# Nanobody variants against a Rhodopseudomonas DNA polymerase

Target, from a Rhodopseudomonas DNA polymerase: MTTVADMPLDTILARLRAQTDALRAAGVAKLFVFGSRARGDARPDSDLDVLVKMQPDYKLTWKTPLEIGSICEEATGISTQVTLHGDHLKPRFVERIADDLVEAI

Starting nanobody, numbered sequentially along the chain: ELQLVESGGGLVQAGGSLTVSCAASGFTSGDYTDHWSRQAPGKERELVATIDSGGSTDYADTVKGRFTISRDNAKNTLYLQMNSLKPEDTAMYYCAREDHLEALTFYWGQGTQVTVSG

Structure prediction before any mutation:
């Protein structure tokens, strides 16, 4: 029996992939899962960490990350934190998550 | 671990005042842009107020002069003081945080309901 607290990565990925059209409409080009849910060491109350690459020239608004996070949260039932991929990513962050990244979309 | 939790919503008479709060836990960077947004039934979510990492604030025209955003970094709490409330201020109020330390990571709360009657 799988609960939100124990949801395996493959189920998370399948649920996110089921939302591909909605995520594309919200401006997503690529979406990766990282962190404890990707590593398999998540606690029951762990968030879902996603790294999002936006479509070229998509015009971000203040609510764009919220819209993406809501789609992910509704699909998985897991509280979702959104990190945007871009020039602002520090090398230390990239190195820390590099081995964790799992492409969903 | 990292959480934003809104509180302080409720029912208030037109012309009244209310403060809503957003408790932030687990954040360590100190480099935040925070905001309040709101969504009334059947309406688009709108930005209400922002406060940047240096403490500079900005407001939607519909709330200027009536609402004040503030942040207490020692308590890790964001506030929205709402004065001269009108029925059209009725909405779910959400806080959000942009953490700028190593990446651009967004966090948001589940909201607190403010209802203005009269």
């Amino acid at each position: 029996m799988t609960t939100v607290a124990d949801m395996p990565l493959d189920t998370i990925l399948a649920r996110l992939r089921a939302q591909t059209d909605a995520l594309r409409a919200a401006g997503v080009a690529k979406l990766f899962v990282f962190g404890s849910r990707a590593r398999g060491d998540a606690r029951p109350d762990s968030d879902l960490d996603v790294l999002v690459k936006m479509q070229p020239d998509y015009k971000l608004t203040w609510k764009t990350p919220l819209e993406i996070g809501s789609i992910c949260e509704e699909a998985t039932g897991i509280s979702t934190q959104v990190t945007l991929h871009g020039d602002h990513l520090k090398p230390r962050f990239v190195e820390r998550i590099a081995d964790d990244l799992v492409e969903a979309i | 671990e990292l959480q934003l939790v809104e509180s302080g919503g409720g029912l208030v008479q037109a012309g009244g005042s209310l403060t809503v709060s957003c408790a932030a836990s687990g954040f360590t960077s100190g480099d935040y842009t925070d905001h309040w947004s709101r969504q009334a039934p059947g309406k688009e979510r709108e930005l209400v107020a922002t406060i940047d990492s240096g403490g500079s604030t900005d407001y939607a025209d519909t709330v200027k002069g009536r609402f004040t955003i503030s942040r207490d970094n020692a308590k890790n709490t964001l506030y929205l003081q709402m004065n001269s409330l009108k029925p059209e201020d009725t909405a779910m109020y959400y806080c959000a945080r942009e953490d700028h330390l190593e990446a651009l990571t967004f966090y948001w709360g589940q909201g607190t309901q403010v209802t203005v009657s009269g």

All structures and binding outcomes described here are computed, not measured.

## L101D and F106M

Together, L101D and F106M greatly reduce predicted binding. In the starting design's CDR3 loop, Phe106 rests against target Pro65 and Leu84 and forms a backbone hydrogen bond with target Val82, while Leu101 only grazes target Lys90. The mutant cannot be placed reliably on the target. Loss of the aromatic ring is a plausible cause, though the new charge may also matter.

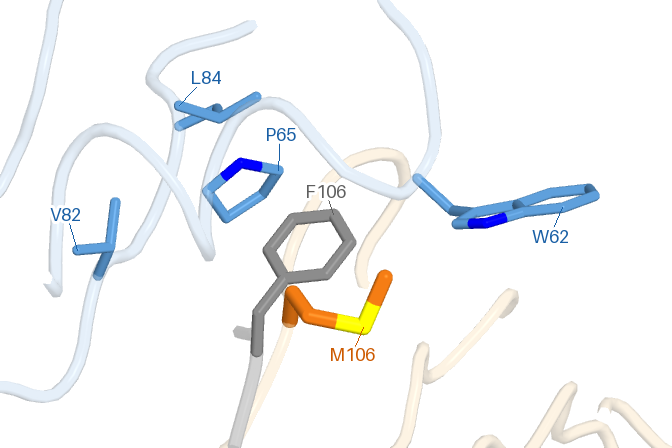
F106M, with the old side chain in gray, the new one in orange, and target Trp62, Pro65, Val82 and Leu84 in blue. Throughout, dashed lines are the polar contacts of just the one model drawn; the description keeps to bonds found in a majority of the models.

## A103P

The A103P mutant is far less likely to bind than the starting design, by the model. Ala103 in CDR3 sits against target Phe93, and with proline there is no dependable bound structure. Proline's ring may crowd this spot or restrict the loop's backbone.

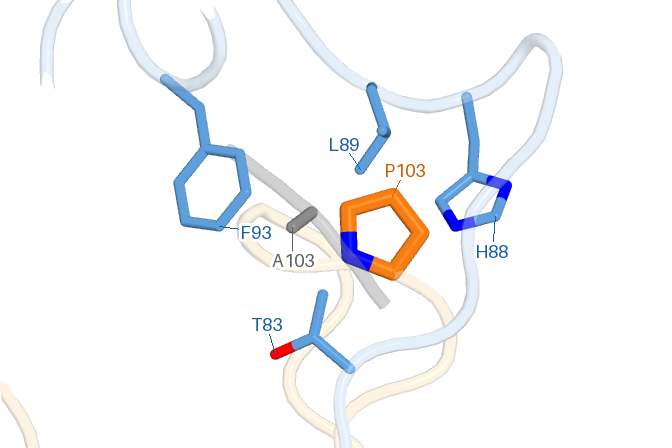
A103P laid onto the earlier design's pose, with target Thr83, His88, Leu89 and Phe93.

## L101I and T105P

With L101I and T105P, predicted affinity decreases sharply, so the start remains the working design. Binder Thr105 hydrogen-bonds to target Thr83, and lies between two residues whose backbones pair with the same target strand. Proline lacks the hydroxyl and fits poorly in paired strands. That may explain why no convincing complex emerges, although L101I is not tested separately.

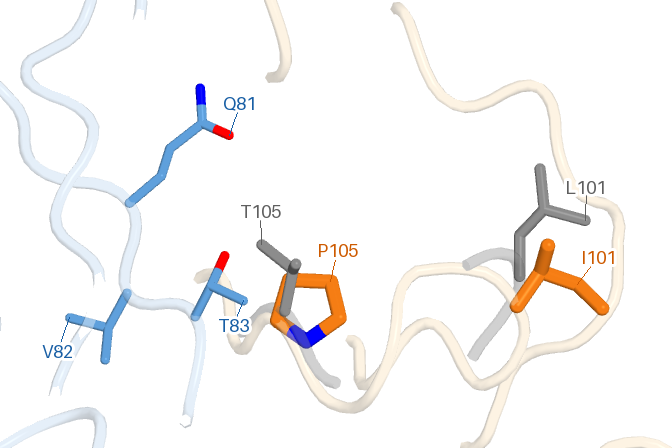
T105P and L101I laid onto the earlier design's pose, with target Gln81, Val82 and Thr83.

## G30D

G30D improves predicted binding, and this mutant becomes the working design. Neither glycine nor aspartate at this CDR1 position makes steady contact with the target. Elsewhere, binder Leu104 gains packing against target Leu84, and binder Tyr107 loses its hydrogen bond to target Gln81. These shifts do not clearly explain the gain.

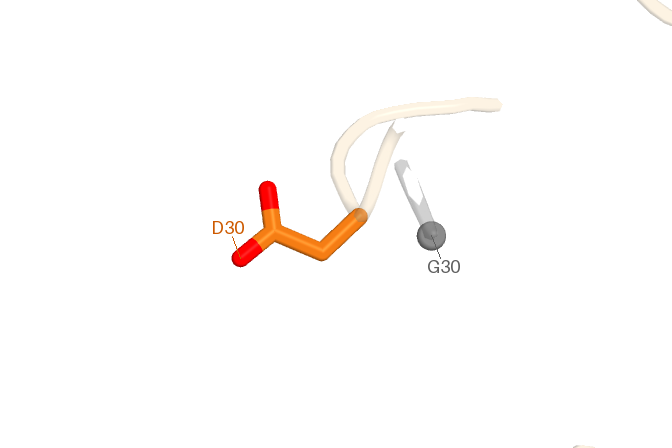
G30D, with no target residue close enough to be drawn.

## Y32V and H100Y

Adding Y32V and H100Y gives a better predicted binder, and both mutations enter the working design. Position 32 in CDR1 and position 100 in CDR3 have no lasting target contact before or after, and the packing of binder Leu104 against target Leu84 disappears again. The contacts leave the improvement unexplained.

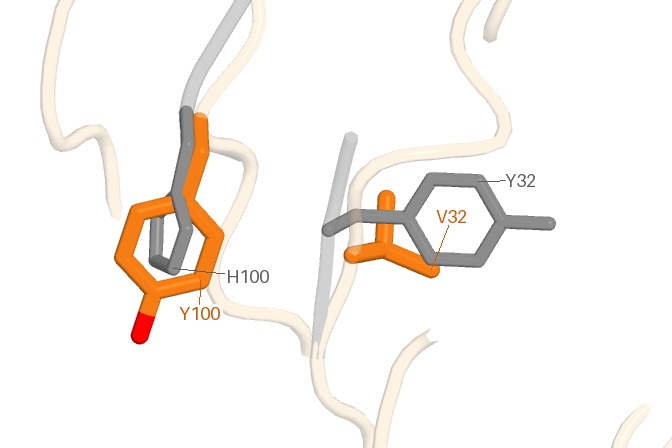
H100Y and Y32V, with no target residue near enough to show.

## L104N

The L104N mutant is predicted to bind much more weakly than the working design. Leu104 in CDR3 lies against target His88 and shares a backbone hydrogen bond with target Leu84. Asparagine is similar in size but polar, and leaves the binder without a reliable placement, suggesting that this site needs a nonpolar side chain.

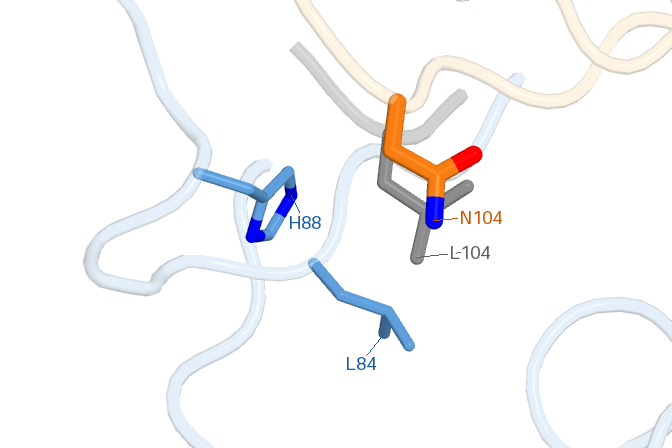
L104N beside target Leu84 and His88.

## L101G and A103G

Predicted binding is greatly reduced by L101G and A103G. The mutations remove the binder leucine that brushes target Lys90 and the methyl group that meets target Phe93, and the modelled complex becomes uncertain. Two glycines may also make CDR3 too flexible to hold its shape.

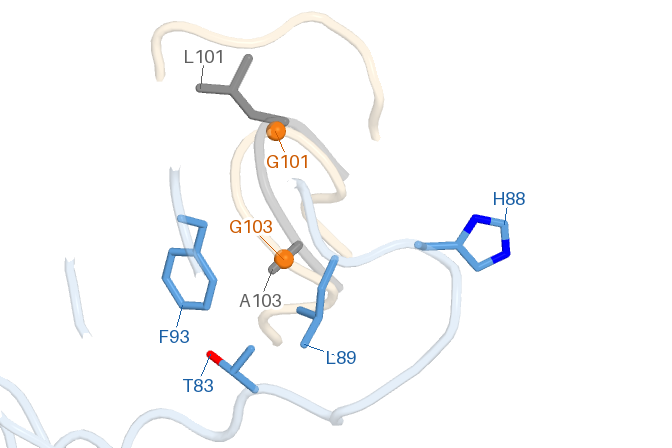
A103G and L101G with target Thr83, His88, Leu89 and Phe93.

## L101W

L101W leaves predicted binding essentially unchanged, and the working design keeps leucine. Tryptophan, like leucine, makes only glancing contact with target Lys90, so its extra bulk appears to add little. A close approach of like charges, binder Glu1 and target Asp45, disappears without evident benefit.

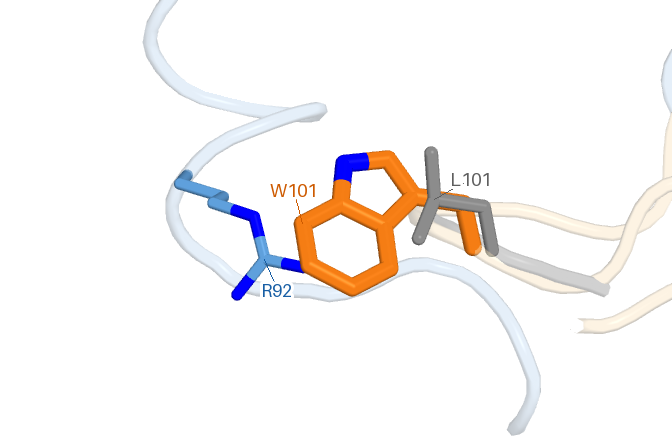
L101W near target Arg92.

## L101Y and F106T

Combining L101Y with F106T makes a far poorer predicted binder, with no trustworthy bound structure. Since binder position 101 tolerates tryptophan, F106T is the likelier cause. Threonine is short and polar, and probably cannot cover target Pro65 and Leu84 as the phenyl ring does.

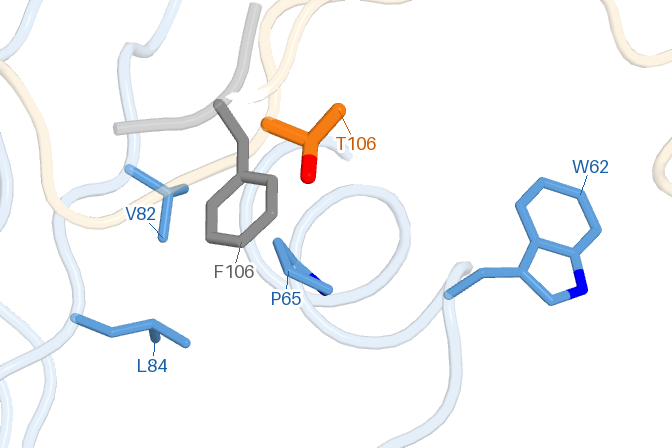
F106T laid onto the earlier design's pose, with target Trp62, Pro65, Val82 and Leu84.

## E102I and A103H

The mutant carrying E102I and A103H is much less likely to bind, by the model. In the working design, Glu102 forms a salt bridge with target Arg96 and a backbone hydrogen bond with target Lys90, and joins Ala103 in touching target Phe93. The mutant has no well-defined placement. Isoleucine cannot keep the salt bridge and histidine may be too large, so either could be responsible.

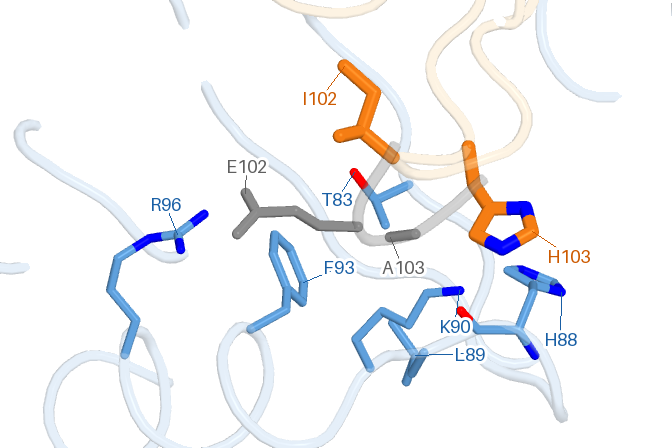
E102I and A103H laid onto the earlier design's pose, with target residues including Lys90, Phe93 and Arg96.

## Y100H and L104I

With Y100H and L104I, predicted affinity increases, and this mutant becomes the working design. The restored His100 makes no steady target contact. Binder Ile104 keeps leucine's backbone bond to target Leu84 and its packing against target His88, and adds a backbone hydrogen bond to that histidine. Binder Leu101 also gains a backbone hydrogen bond to target Lys90, and binder Glu1 is no longer close to target Asp45.

Isoleucine branches next to the backbone and favors extended conformations, which may seat CDR3 better. The effects of the two mutations are not separated, however.

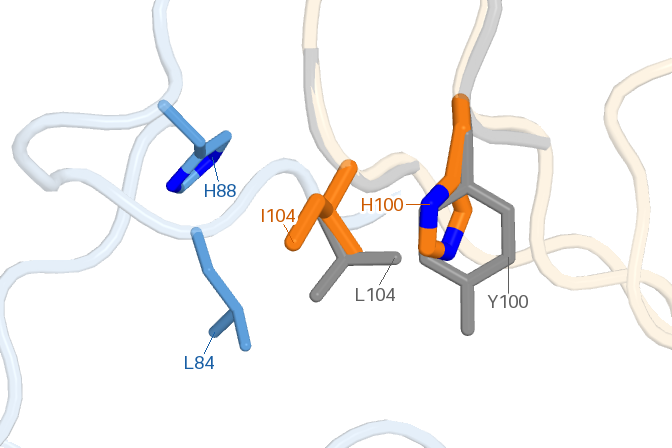
L104I and Y100H with target Leu84 and His88.

## D58K and I104L

D58K with I104L reduces predicted binding, and neither is kept. Position 58 in CDR2 has no steady target contact with either charge. Binder Leu104 retains the backbone pairing with target Leu84 and the packing against target His88, but loses the hydrogen bond to the latter. Binder Trp108 also loses contact with target Thr80. This fits a preference for isoleucine, though the charge reversal may contribute.

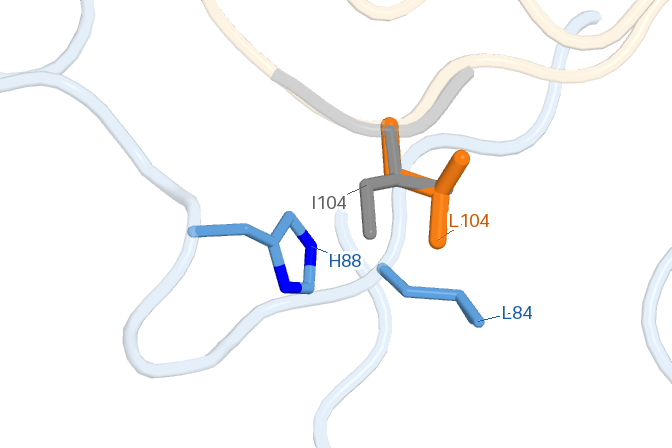
I104L beside target Leu84 and His88.

## A103G

On its own, A103G gives a much poorer predicted binder. Binder Ala103 packs against target Phe93, whereas glycine only skims target His88 and Leu89. A new contact between binder Trp108 and target Pro65 does not compensate. One methyl group thus appears important, through packing or backbone restraint, and its loss could account for the earlier double-glycine result.

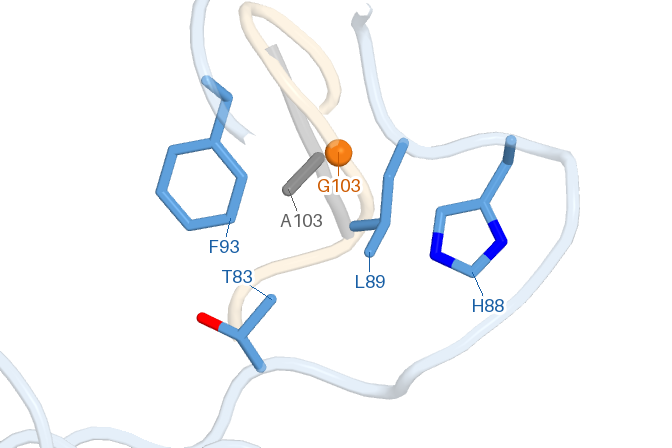
A103G with target Thr83, His88, Leu89 and Phe93.

## L101G and I104N

Predicted affinity decreases steeply with L101G and I104N. In the working design, these positions make backbone hydrogen bonds to target Lys90, Leu84 and His88, but the mutant's placement is too uncertain to assign contacts. The result agrees with L104N, and the glycine may loosen the loop further.

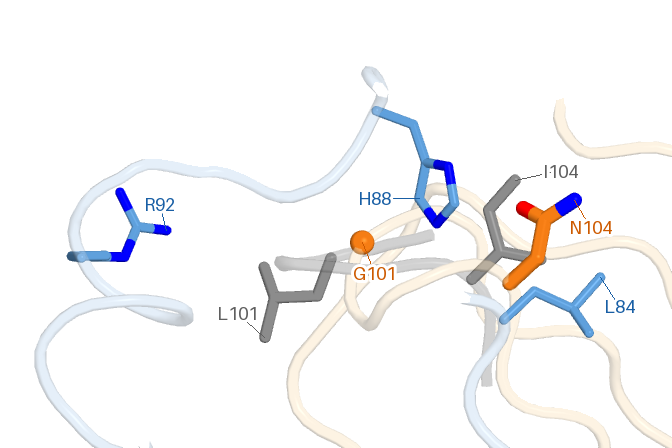
I104N and L101G laid onto the earlier design's pose, with target Leu84, His88 and Arg92.

## I104F and F106I

The mutant with I104F and F106I is predicted to bind far more weakly. Both side chains remain hydrophobic, yet no reliable complex results, which suggests that shape matters too. Phenylalanine may be too bulky beside target His88, or isoleucine may fit poorly against target Pro65 and Leu84.

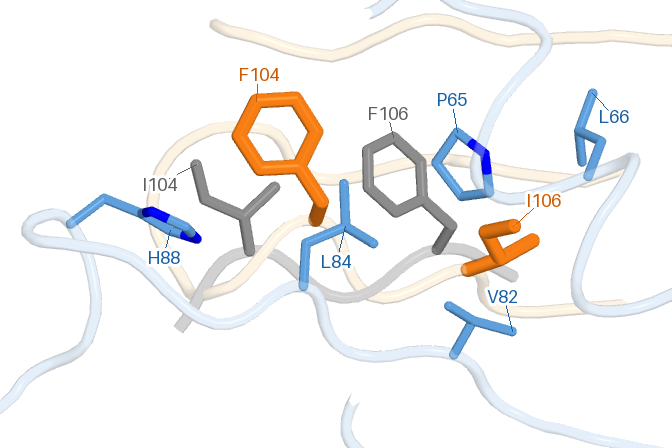
I104F and F106I with target Pro65, Leu66, Val82, Leu84 and His88.

## T105G and F106Q

T105G and F106Q together strongly reduce predicted binding, and the working design stays as it is. The binder loses the hydroxyl next to target Thr83 and the ring that covers target Pro65 and Leu84, and cannot be positioned with confidence. Either loss might undo the pairing of CDR3 with the target strand.

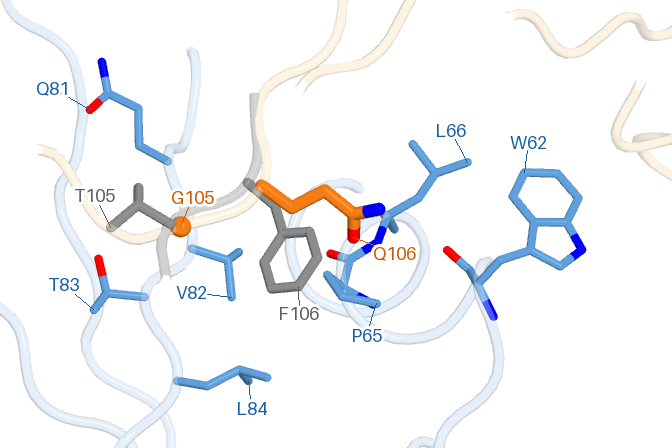
F106Q and T105G laid onto the earlier design's pose, with target residues including Pro65, Val82, Thr83 and Leu84.

## Final design: G30D, Y32V and L104I

The best design of the series carries G30D, Y32V and L104I, with position 100 back at histidine. It is a far better predicted binder than the start, and its interface is modelled with confidence.

Final sequence: ELQLVESGGGLVQAGGSLTVSCAASGFTSDDVTDHWSRQAPGKERELVATIDSGGSTDYADTVKGRFTISRDNAKNTLYLQMNSLKPEDTAMYYCAREDHLEAITFYWGQGTQVTVSG

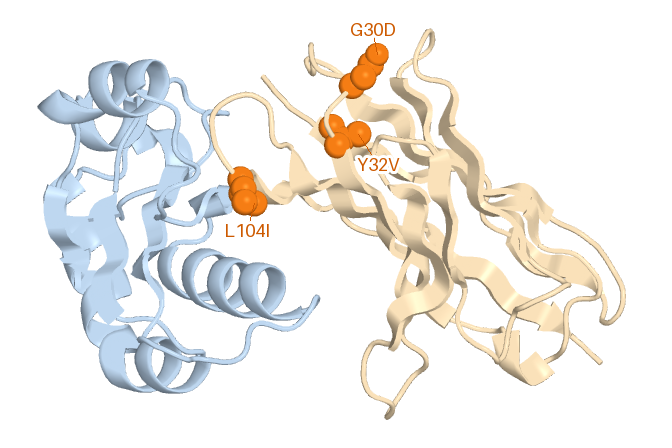
The final complex, with the target in pale blue, the binder in pale orange and the side chains that differ from the start as orange spheres.

## What the target wants from a binder

The predictions favor a CDR3 whose backbone pairs with target Val82 and Leu84 in a strand and with target Lys90 in the following loop. Binder positions 102 to 106 carry this interface. The favored set has glutamate at 102 facing target Arg96, a small alanine at 103 against target Phe93, and an aliphatic residue at 104 against target His88, with isoleucine apparently ahead of leucine. Threonine at 105 hydrogen-bonds to target Thr83, and phenylalanine at 106 covers target Pro65 and Leu84. Evidence for 102, 105 and 106 comes only from double mutants.

The framework adds modelled contacts that no mutant tests. Binder Ser37, Arg45 and Leu47, with His35 of CDR1, surround target Trp62, and binder Trp108 lies against target Leu66, Gly69, Thr80 and Val82. Binder Glu1 and Glu44 form salt bridges with target Arg43 and Lys63, respectively.

The predictions disfavor glycine or proline at binder position 103 and asparagine at 104, as well as every tested pair that replaces Glu102, Thr105 or Phe106. They leave more room at 101, which accepts tryptophan, and at CDR1 positions 30 and 32, where mutations accompany better predicted binding without steady target contact.